# Side-chain swaps in a minibinder against a leucyl/phenylalanyl-tRNA--protein transferase

The target is leucyl/phenylalanyl-tRNA--protein transferase from Streptomyces.

Target sequence: MPDTATGGPVTATPGPDTDGSSWRDTRPGPGGQVPAAVGGELSGATLLDAYRLGVFCQPTEDPEQIMVNREIYAPDVASGEIPTLPGGADPYGVLWWSPSQRSLLPVDGFRLGRRGTKHHRQNPGVVSTFDTAFDEVVERCREGRETLWLTDPLVSGLRSLHREGAVHSLEIRAGGKLVAGLVGYAFPRVFVVDTAFQCEPHCLKALYLDLALRAREAGIEFIDLQVDAEHKRRLGATLHERDLYLGLLAGDRKAETALNAAPRSLARNLREYSATTEDKS

Starting minibinder: MEDDEDEDEDEALKELFERLRRRFERYFELYRSDRDLEDDFKDLFERYFDAIFGGNGDVEEEFKEFLRDLKEFPKKNKGLFPLLRNIFNGLRD

Predicted starting complex, target first:
């Protein structure tokens, strides 16, 4: 069918149905120290729209926490500062955050540190896999948490996005066992880490090294670690103003390559890291 | 002349107050990030402990005022967003 560029007959179907997104008719509020929104369904469409808008969620099914959320934020909802997303059960069961600053790790600025480098050289035989154990990674991220924010609706939404290729899992395996993992969203310039786990100290550093190398290969510029923490700063993350972060998300850039899903060895990753960072004093 | 439902609701709020206090204590044990901030929160919880546990019958109103003061506390420290998120919503990495 040669020519539709000049306004000839159109046989294309409409684009993807956005009616399933709770963000369809609602924009985030100002955020910062209060949520940018409350409520909504945690469908894949809702999650993907949120993360494109620079907003991340924190659901709860604990009735006492929902009551606390309501008491604190209902005045801001009533004033219009915090919009309410349609859908879902109780709006105060889902908080959406848009902090004024974002913790971003430049993929070229990752630092493993001296102890991390020594530890991993002493533990060969560690490999990474990509998109091979999403459900297991999520379950491991749910374990041991004082308050469960990875609720079943959130997991279902993430799984839907994983099947569509928008959400990925990265796995670190030692002796075949899953010892660290993460789940995140891949955007053209930013990889957003949503949750991660490790079995032992140092495993997260191997995970982030592997992610940084894959992201750099794909042309991704930053790993988004969401909120500030000392351990994130030690990895090389710095705080960025939200407007700069939103600009990274809004960029209409075609990725040069997709994220490479091939397994990698930690030994290879350490050689590549050492080749680019040998100027430590 | 107290209603049994009011006393049950008051006890639930007292238990929630103690649960929030334990979340703050757990956070500062794990992160050890700012002793002045930790002391400020201890003072806030101590200030409201007597108001909430003192048996005057205004437990719900005192609890709501506690939450309002806790929400407004970030005005004293611009870096409180992650802490308040953890306190009110549980820990999220």
């Amino acid at each position: 069918m040669p020519d539709t560029a000049t306004g000839g007959p159109v046989t294309a179907t409409p684009g993807p149905d956005t009616d399933g997104s709770s963000w369809r008719d609602t924009r985030p509020g100002p955020g910062g120290q209060v949520p940018a929104a409350v409520g909504g369904e945690l469908s894949g469409a809702t999650l993907l729209d949120a993360y494109r808008l620079g907003v991340f969620c924190q659901p709860t099914e604990d009735p006492e926490q929902i009551m606390v959320n309501r008491e604190i934020y209902a005045p801001d909802v009533a004033s219009g500062e915090i919009p309410t997303l349609p859908g879902g059960a109780d709006p105060y069961g889902v908080l959406w955050w848009s902090p004024s600053q974002r913790s971003l790790l430049p993929v070229d600025g990752f630092r493993l540190g001296r102890r991390g480098t020594k530890h991993h050289r002493q533990n060969p035989g560690v490999v990474s896999t990509f998109d091979t154990a999403f459900d297991e990674v999520v379950e491991r991220c749910r374990e041991g948490r004082e308050t469960l924010w990875l609720t079943d609706p959130l997991v279902s939404g993430l799984r839907s996005l994983h099947r569509e290729g928008a959400v990925h899992s990265l796995e670190i395996r030692a002796g075949g066992k899953l010892v660290a993992g993460l789940v995140g969203y891949a955007f053209p310039r930013v990889f957003v880490v949503d949750t991660a786990f490790q079995c032992e100290p140092h495993c997260l550093k191997a995970l982030y090294l592997d992610l940084a190398l894959r992201a750099r290969e794909a042309g991704i510029e930053f790993i988004d670690l969401q909120v500030d923490a000392e351990h994130k700063r030690r990895l090389g993350a710095t705080l960025h103003e939200r407007d700069l972060y939103l600009g990274l998300l809004a960029g209409d850039r075609k990725a040069e390559t997709a994220l490479n899903a091939a397994p990698r060895s930690l030994a290879r990753n350490l050689r590549e890291y050492s080749a680019t960072t040998e100027d430590k004093s | 002349m107290e209603d049994d439902e009011d006393e049950d609701e008051d006890e639930a709020l007292k238990e929630l107050f103690e649960r929030l206090r334990r979340r703050f204590e757990r956070y500062f044990e794990l992160y050890r990030s700012d002793r002045d901030l930790e002391d400020d929160f201890k003072d806030l919880f101590e200030r409201y402990f007597d108001a909430i546990f003192g048996g005057n019958g205004d437990v719900e109103e005192e609890f709501k005022e506690f939450l309002r003061d806790l929400k407004e506390f970030p005005k004293k420290n611009k870096g409180l967003f992650p802490l308040l998120r953890n306190i009110f919503n549980g820990l999220r990495d």

All structures described here are computer models, and every binding outcome is a prediction drawn from them rather than a measurement.

## 1. R85Q

Binder R85, in helix 4, hydrogen-bonds to target Q58 and lies against target W97. Relative to the starting design, which is the first reference, R85Q is predicted to leave the association essentially unaltered. Glutamine keeps both contacts and also packs on Q58, suggesting that they do not require a positive charge. The swap is not retained.

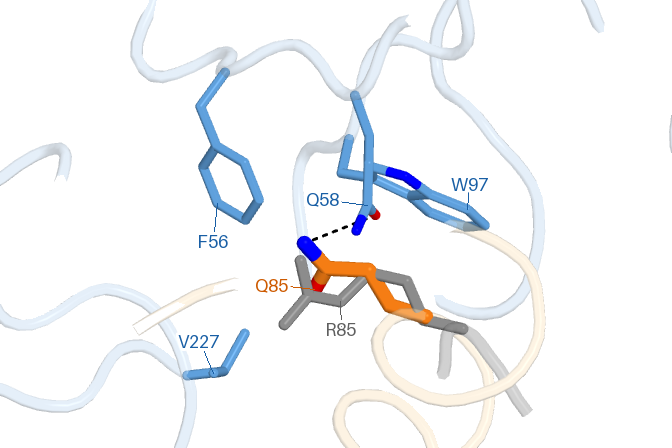
R85Q near target F56, Q58, W97 and V227, with the old side chain gray, the new one orange and target residues blue. The close-ups each come from a single predicted structure, whose polar contacts are dashed; the text goes by what most predictions agree on, which may be fewer bonds.

## 2. L67N

Binder L67, in helix 3, rests on V68, E71 and I72 of a target helix. Modeling L67N suggests much poorer binding. The variant cannot be placed on the target with confidence, so its contacts are unknown. A shorter, polar amide is probably a poor cover for the nonpolar valine and isoleucine. Leucine stays.

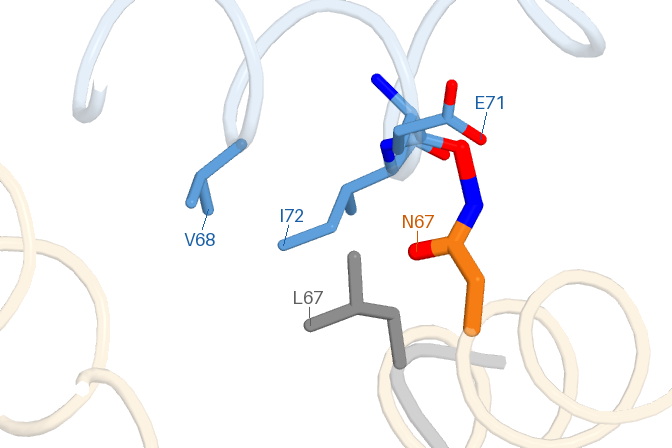
L67N with target V68, E71 and I72.

## 3. G79D

Binder G79, at the start of helix 4, has no consistent contact with the target. The predicted effect of G79D is to raise affinity. Aspartate forms a hydrogen bond to target S100, which may account for the gain. It may also steady the helix, since a negative charge suits a helix's amino end. This variant becomes the reference.

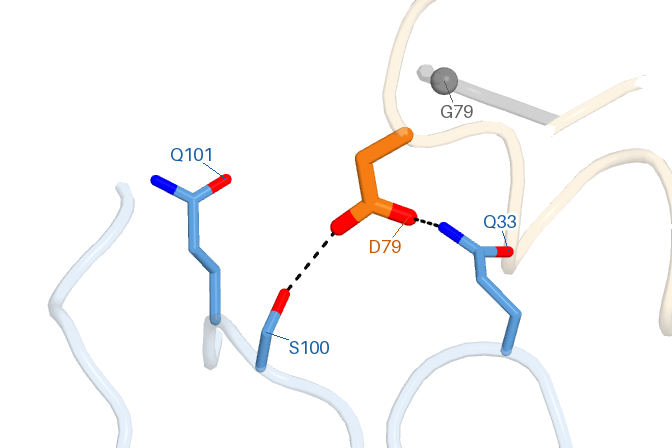
G79D with target Q33, S100 and Q101.

## 4. R68H/R85Y/L91D

Binder R68, in helix 3, forms a salt bridge with target E71, and R85 contacts target Q58 and W97. Binder L91, in the terminal loop, only grazes target Q58, T147 and W149. Relative to the reference, R68H/R85Y/L91D strengthens the predicted association.

H68 gives up the salt bridge, and D91 merely brushes target R145. Y85 keeps the hydrogen bond to Q58 while packing on target F56, W97 and V227. An aromatic ring plausibly suits that nonpolar patch, but no swap is tested alone, so the gain belongs to the set. All three are carried forward.

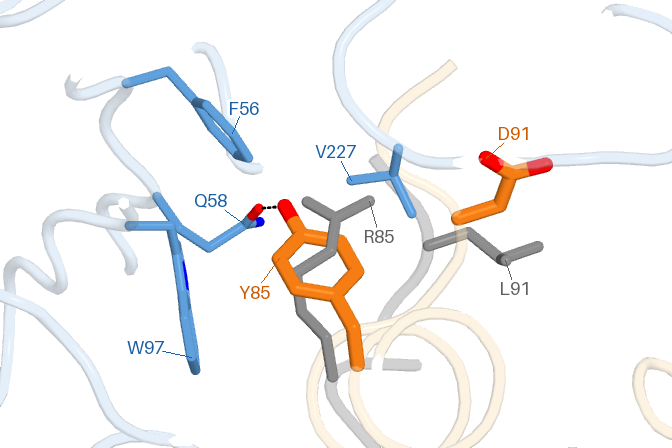
R85Y and L91D with target F56, Q58, W97 and V227.

## 5. D93N

D93, the binder's last residue, forms a salt bridge with target K232 and a backbone hydrogen bond to target R145. Modeling D93N suggests unchanged binding. Asparagine loses both interactions and sits loosely among target residues including D194, L225 and Q226. The side-chain salt bridge therefore seems to contribute little on balance. The reference keeps D93.

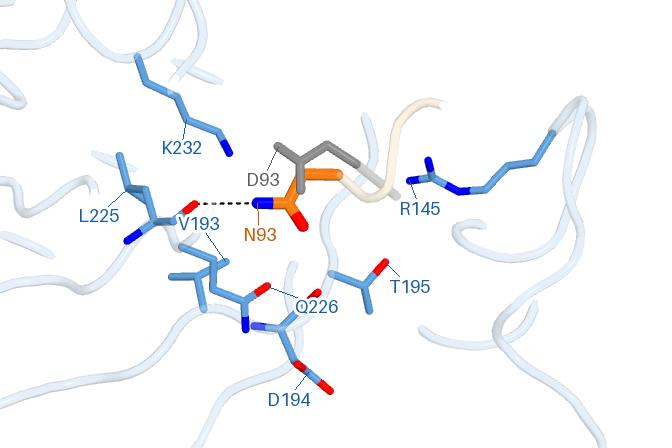
D93N with target R145, D194, L225, Q226 and K232.

## 6. P74G

Binder P74, in helix 3, leans on Q33 in a target loop. The computed effect of P74G is higher affinity. Glycine hydrogen-bonds to Q33 through its backbone, and binder Y31 gains packing on target D228. Removing the proline ring frees a backbone NH and relaxes the local geometry, which may improve the fit against the loop. G74 enters the reference.

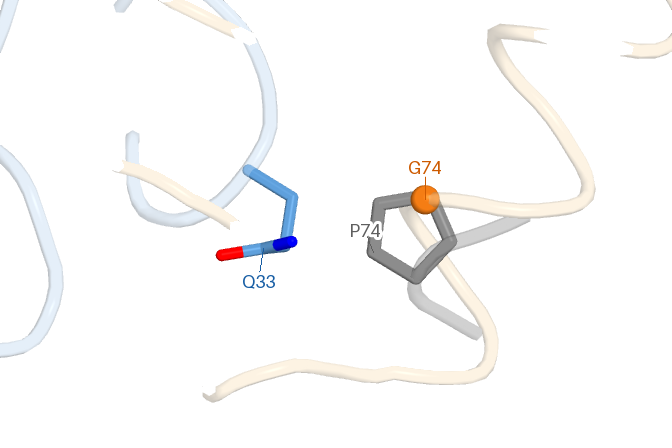
P74G with target Q33.

## 7. K71R

Binder K71, in helix 3, packs on target I72 and Y73, hydrogen-bonds to the I72 backbone and forms a salt bridge with target D76. Relative to the reference, K71R is predicted to weaken the association. Arginine preserves the interactions with I72 and D76 but loses the packing on Y73. Its broader tip may fit less well, although new contacts appear elsewhere and the contacts alone do not settle the cause. Lysine is kept.

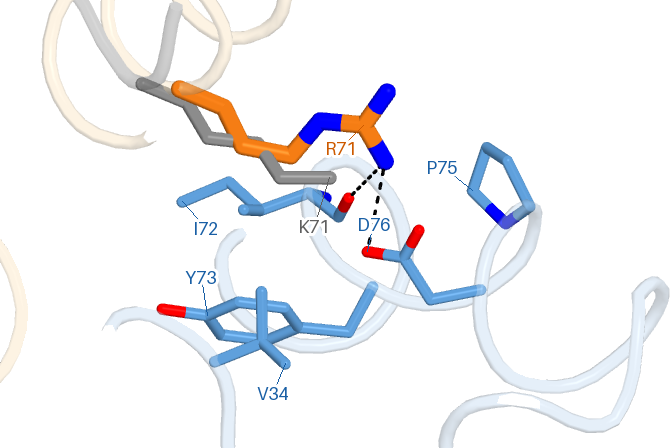
K71R with target I72, Y73 and D76.

## 8. K78P/F81P/G90D

Binder F81, in helix 4, packs on target Q33, W97, P99 and V227. Two binder loop residues make only glancing contact, K78 with target Q33, S100 and E241, and G90 with target T147. Modeling K78P/F81P/G90D suggests about the same binding.

P81 trades the aromatic packing for a backbone hydrogen bond to Q33, and P78 makes one to S100. D90 hydrogen-bonds to the backbone of target E146 and T147, though it brings its charge close to that of E146. Gains and losses may be cancelling, so the individual swaps need not be harmless. None is retained.

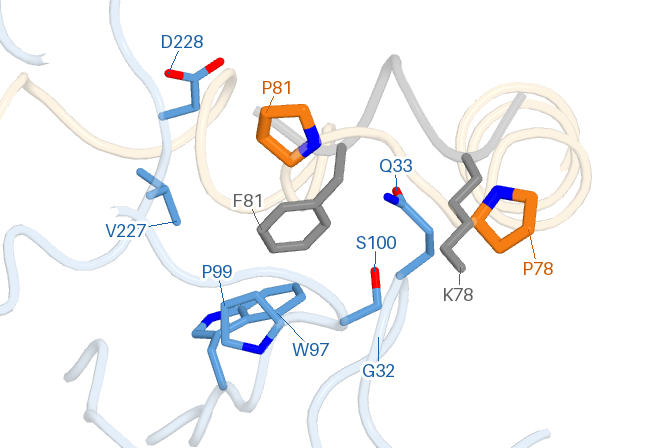
F81P and K78P with target Q33, W97, P99, S100 and V227.

## 9. G74E/N77D/Y85M/R92K

Binder G74 hydrogen-bonds to target Q33, which N77, also in helix 3, just reaches. Binder Y85 contacts target F56, Q58 and W97. Binder R92, in the terminal loop, packs on target F56 and W149, forms a salt bridge with D194, and hydrogen-bonds to Y51, Q226 and backbone atoms including those of C57. The predicted effect of G74E/N77D/Y85M/R92K is to lower affinity sharply.

E74 and D77 both bond to Q33 through their backbones, while M85 still packs but loses the bond to Q58. K92 keeps the packing, the salt bridge and the bond to Q226, but sheds the other hydrogen bonds. Lysine cannot donate in as many directions as arginine, a plausible cost that cannot be separated from the other swaps. The reference stands.

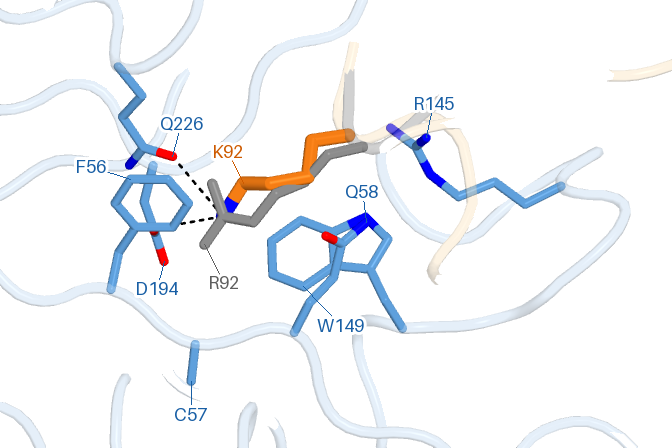
R92K with target F56, C57, W149, D194 and Q226.

## 10. N89Y

Binder N89, at the end of helix 4, packs on target Q58 and makes a backbone hydrogen bond to target T147. Relative to the reference, N89Y does not appreciably alter the predicted association. Tyrosine keeps those contacts, extends to target Q65, L95 and W97, and hydrogen-bonds to Y73. Meanwhile, binder R92 exchanges a bond to the target D194 backbone for one to Q58. There is apparently room for a ring, but the added contacts bring no clear benefit, and N89 remains.

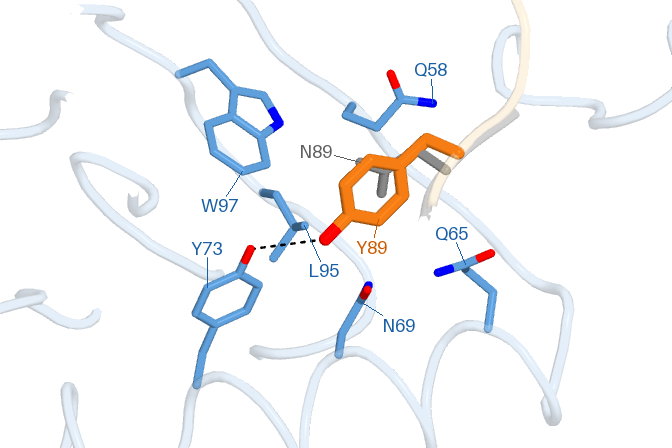
N89Y with target Q58, Q65, Y73, L95 and W97.

## 11. R23V/F81A/R92I

Binder R23, in helix 1, forms a salt bridge with target E146 and a hydrogen bond to T147. Binder F81 covers the target's W97 patch, and R92 holds its polar network around target D194. Modeling R23V/F81A/R92I suggests far poorer binding.

V23 and I92 make no lasting target contact, and A81 only skims target G32 and P99. Losing charge pairing and aromatic packing together probably explains the drop, though each swap's share is unknown. The variant is discarded.

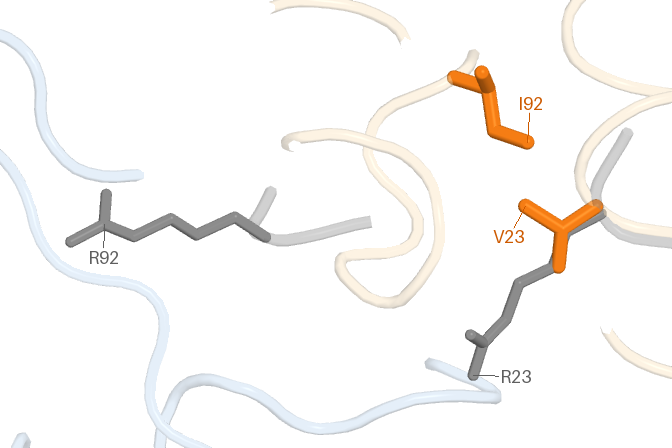
R92I and R23V, with the old binder laid onto the new pose and no target residue near enough to draw.

## 12. A12R/K75L/P82S/D93Q

Binder A12, in helix 1, lightly touches target E64, as K75, in helix 3, does target Q33. Binder P82, in helix 4, packs on target V227 and D228, and D93 pairs with target K232. The computed effect of A12R/K75L/P82S/D93Q is to raise affinity.

The binder shifts on the target. R12 and L75 remain marginal, and S82 loses contact. Q93 packs on target V193 and K232 and hydrogen-bonds to Q226, K232, Y208 and the backbone of V193 and D194. Glutamine's extra reach may allow bonds that asparagine misses in variant 5. However, binder K78 and D79 also gain backbone bonds to target Q33, so Q93 cannot be given sole credit. All four swaps join the reference.

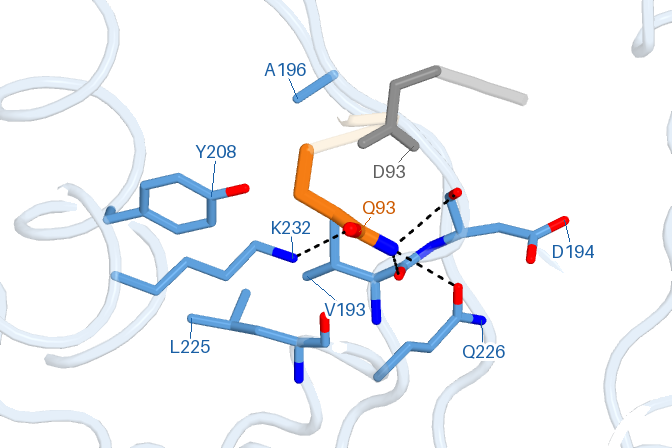
D93Q with target V193, D194, Y208, Q226 and K232, the old binder laid onto the new pose.

## 13. F81P

Binder F81 now packs on target Q33, F56, W97, P99 and V227, and its backbone hydrogen-bonds to Q33. Relative to the reference, F81P is predicted to weaken the association.

Proline retains only the packing on Q33 and W97, and the backbone bonds from binder residues 78 to 81 to Q33 disappear. Its small ring and missing NH probably both matter. The same swap is tolerated in variant 8, where the companion swaps may compensate and the pose has not yet shifted. F81 stays.

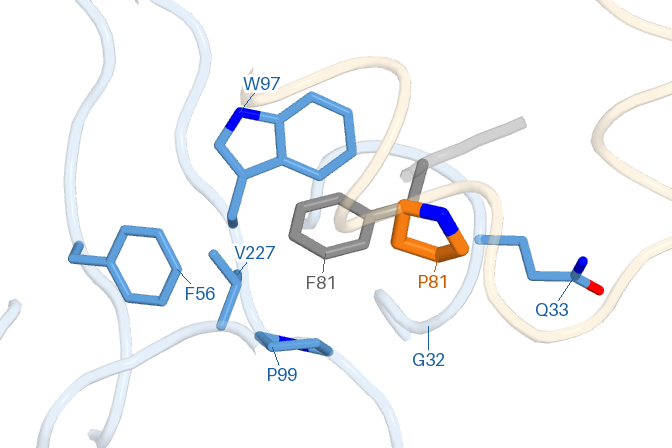
F81P with target Q33, F56, W97, P99 and V227.

## 14. L13E/K64R/L80I/D91Y

Binder L13, in helix 1, grazes target M67, and K64, in helix 3, packs on target E71. Binder L80, in helix 4, makes a backbone hydrogen bond to target Q33. Binder D91 now forms a salt bridge with target K232 and hydrogen bonds to H231 and R145. Modeling L13E/K64R/L80I/D91Y suggests much poorer binding.

R64 adds a salt bridge with E71, but E13 loses contact, and the backbone bonds from binder residues 79 to 81 to Q33 are lost. Y91, bulky and uncharged, only brushes target R145 and W149. The disruption at Q33 and the lost acid beside K232 are both plausible causes. These swaps are not kept.

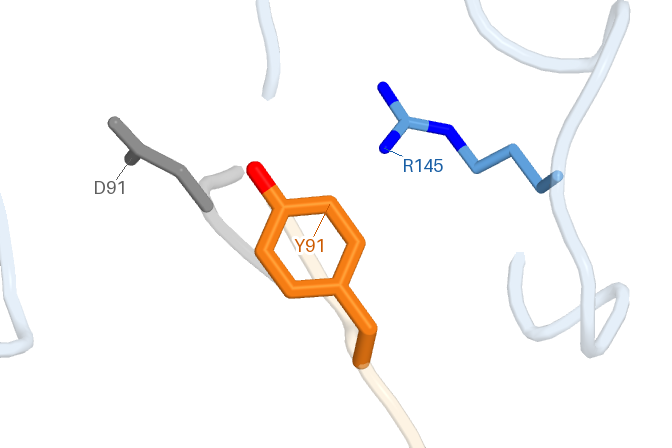
D91Y with target R145, the old binder laid onto the new pose.

## What the predictions favor

The best design is variant 12, which carries A12R/R68H/P74G/K75L/G79D/P82S/R85Y/L91D/D93Q. It has a confidently modeled interface and is predicted to bind far better than the starting design.

Final sequence: MEDDEDEDEDERLKELFERLRRRFERYFELYRSDRDLEDDFKDLFERYFDAIFGGNGDVEEEFKEFLHDLKEFGLKNKDLFSLLYNIFNGDRQ

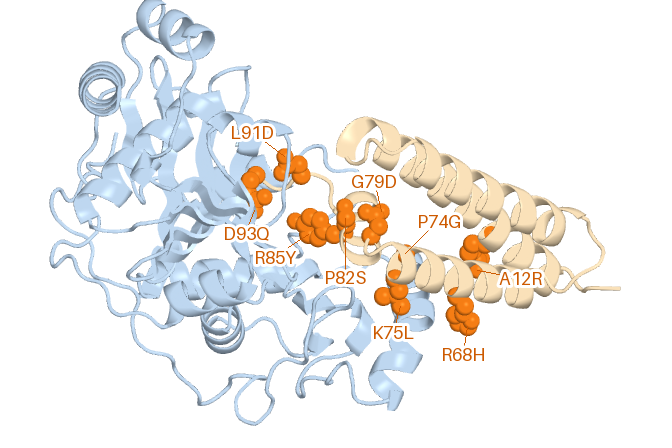
The final complex, with the target pale blue, the binder pale orange and side chains that differ from the start as orange spheres.

Against the target helix bearing V68, I72 and D76, the predictions favor a nonpolar leucine at binder position 67 and lysine over arginine at 71. Over the target's F56, W97 and V227 patch they favor phenylalanine at binder 81, with tyrosine at 85 supported only as part of a set. Near target Q33, glycine at binder 74 and aspartate at 79 each help when introduced, and the final pose engages Q33 through the backbone of binder residues 78 to 81.

The binder's tail appears to need polar side chains: aspartate at 91 for target H231 and K232, arginine at 92 beside target C57 and W149, and glutamine at 93 for target V193 and Q226. These preferences, like that for binder R23 opposite target E146, rest on combined swaps and are less certain.

The models argue against a small polar residue at binder 67, proline at 74, proline at 81 in the final pose, and combinations that remove R92 or D91. Extra bulk at binder 89 brings no predicted gain.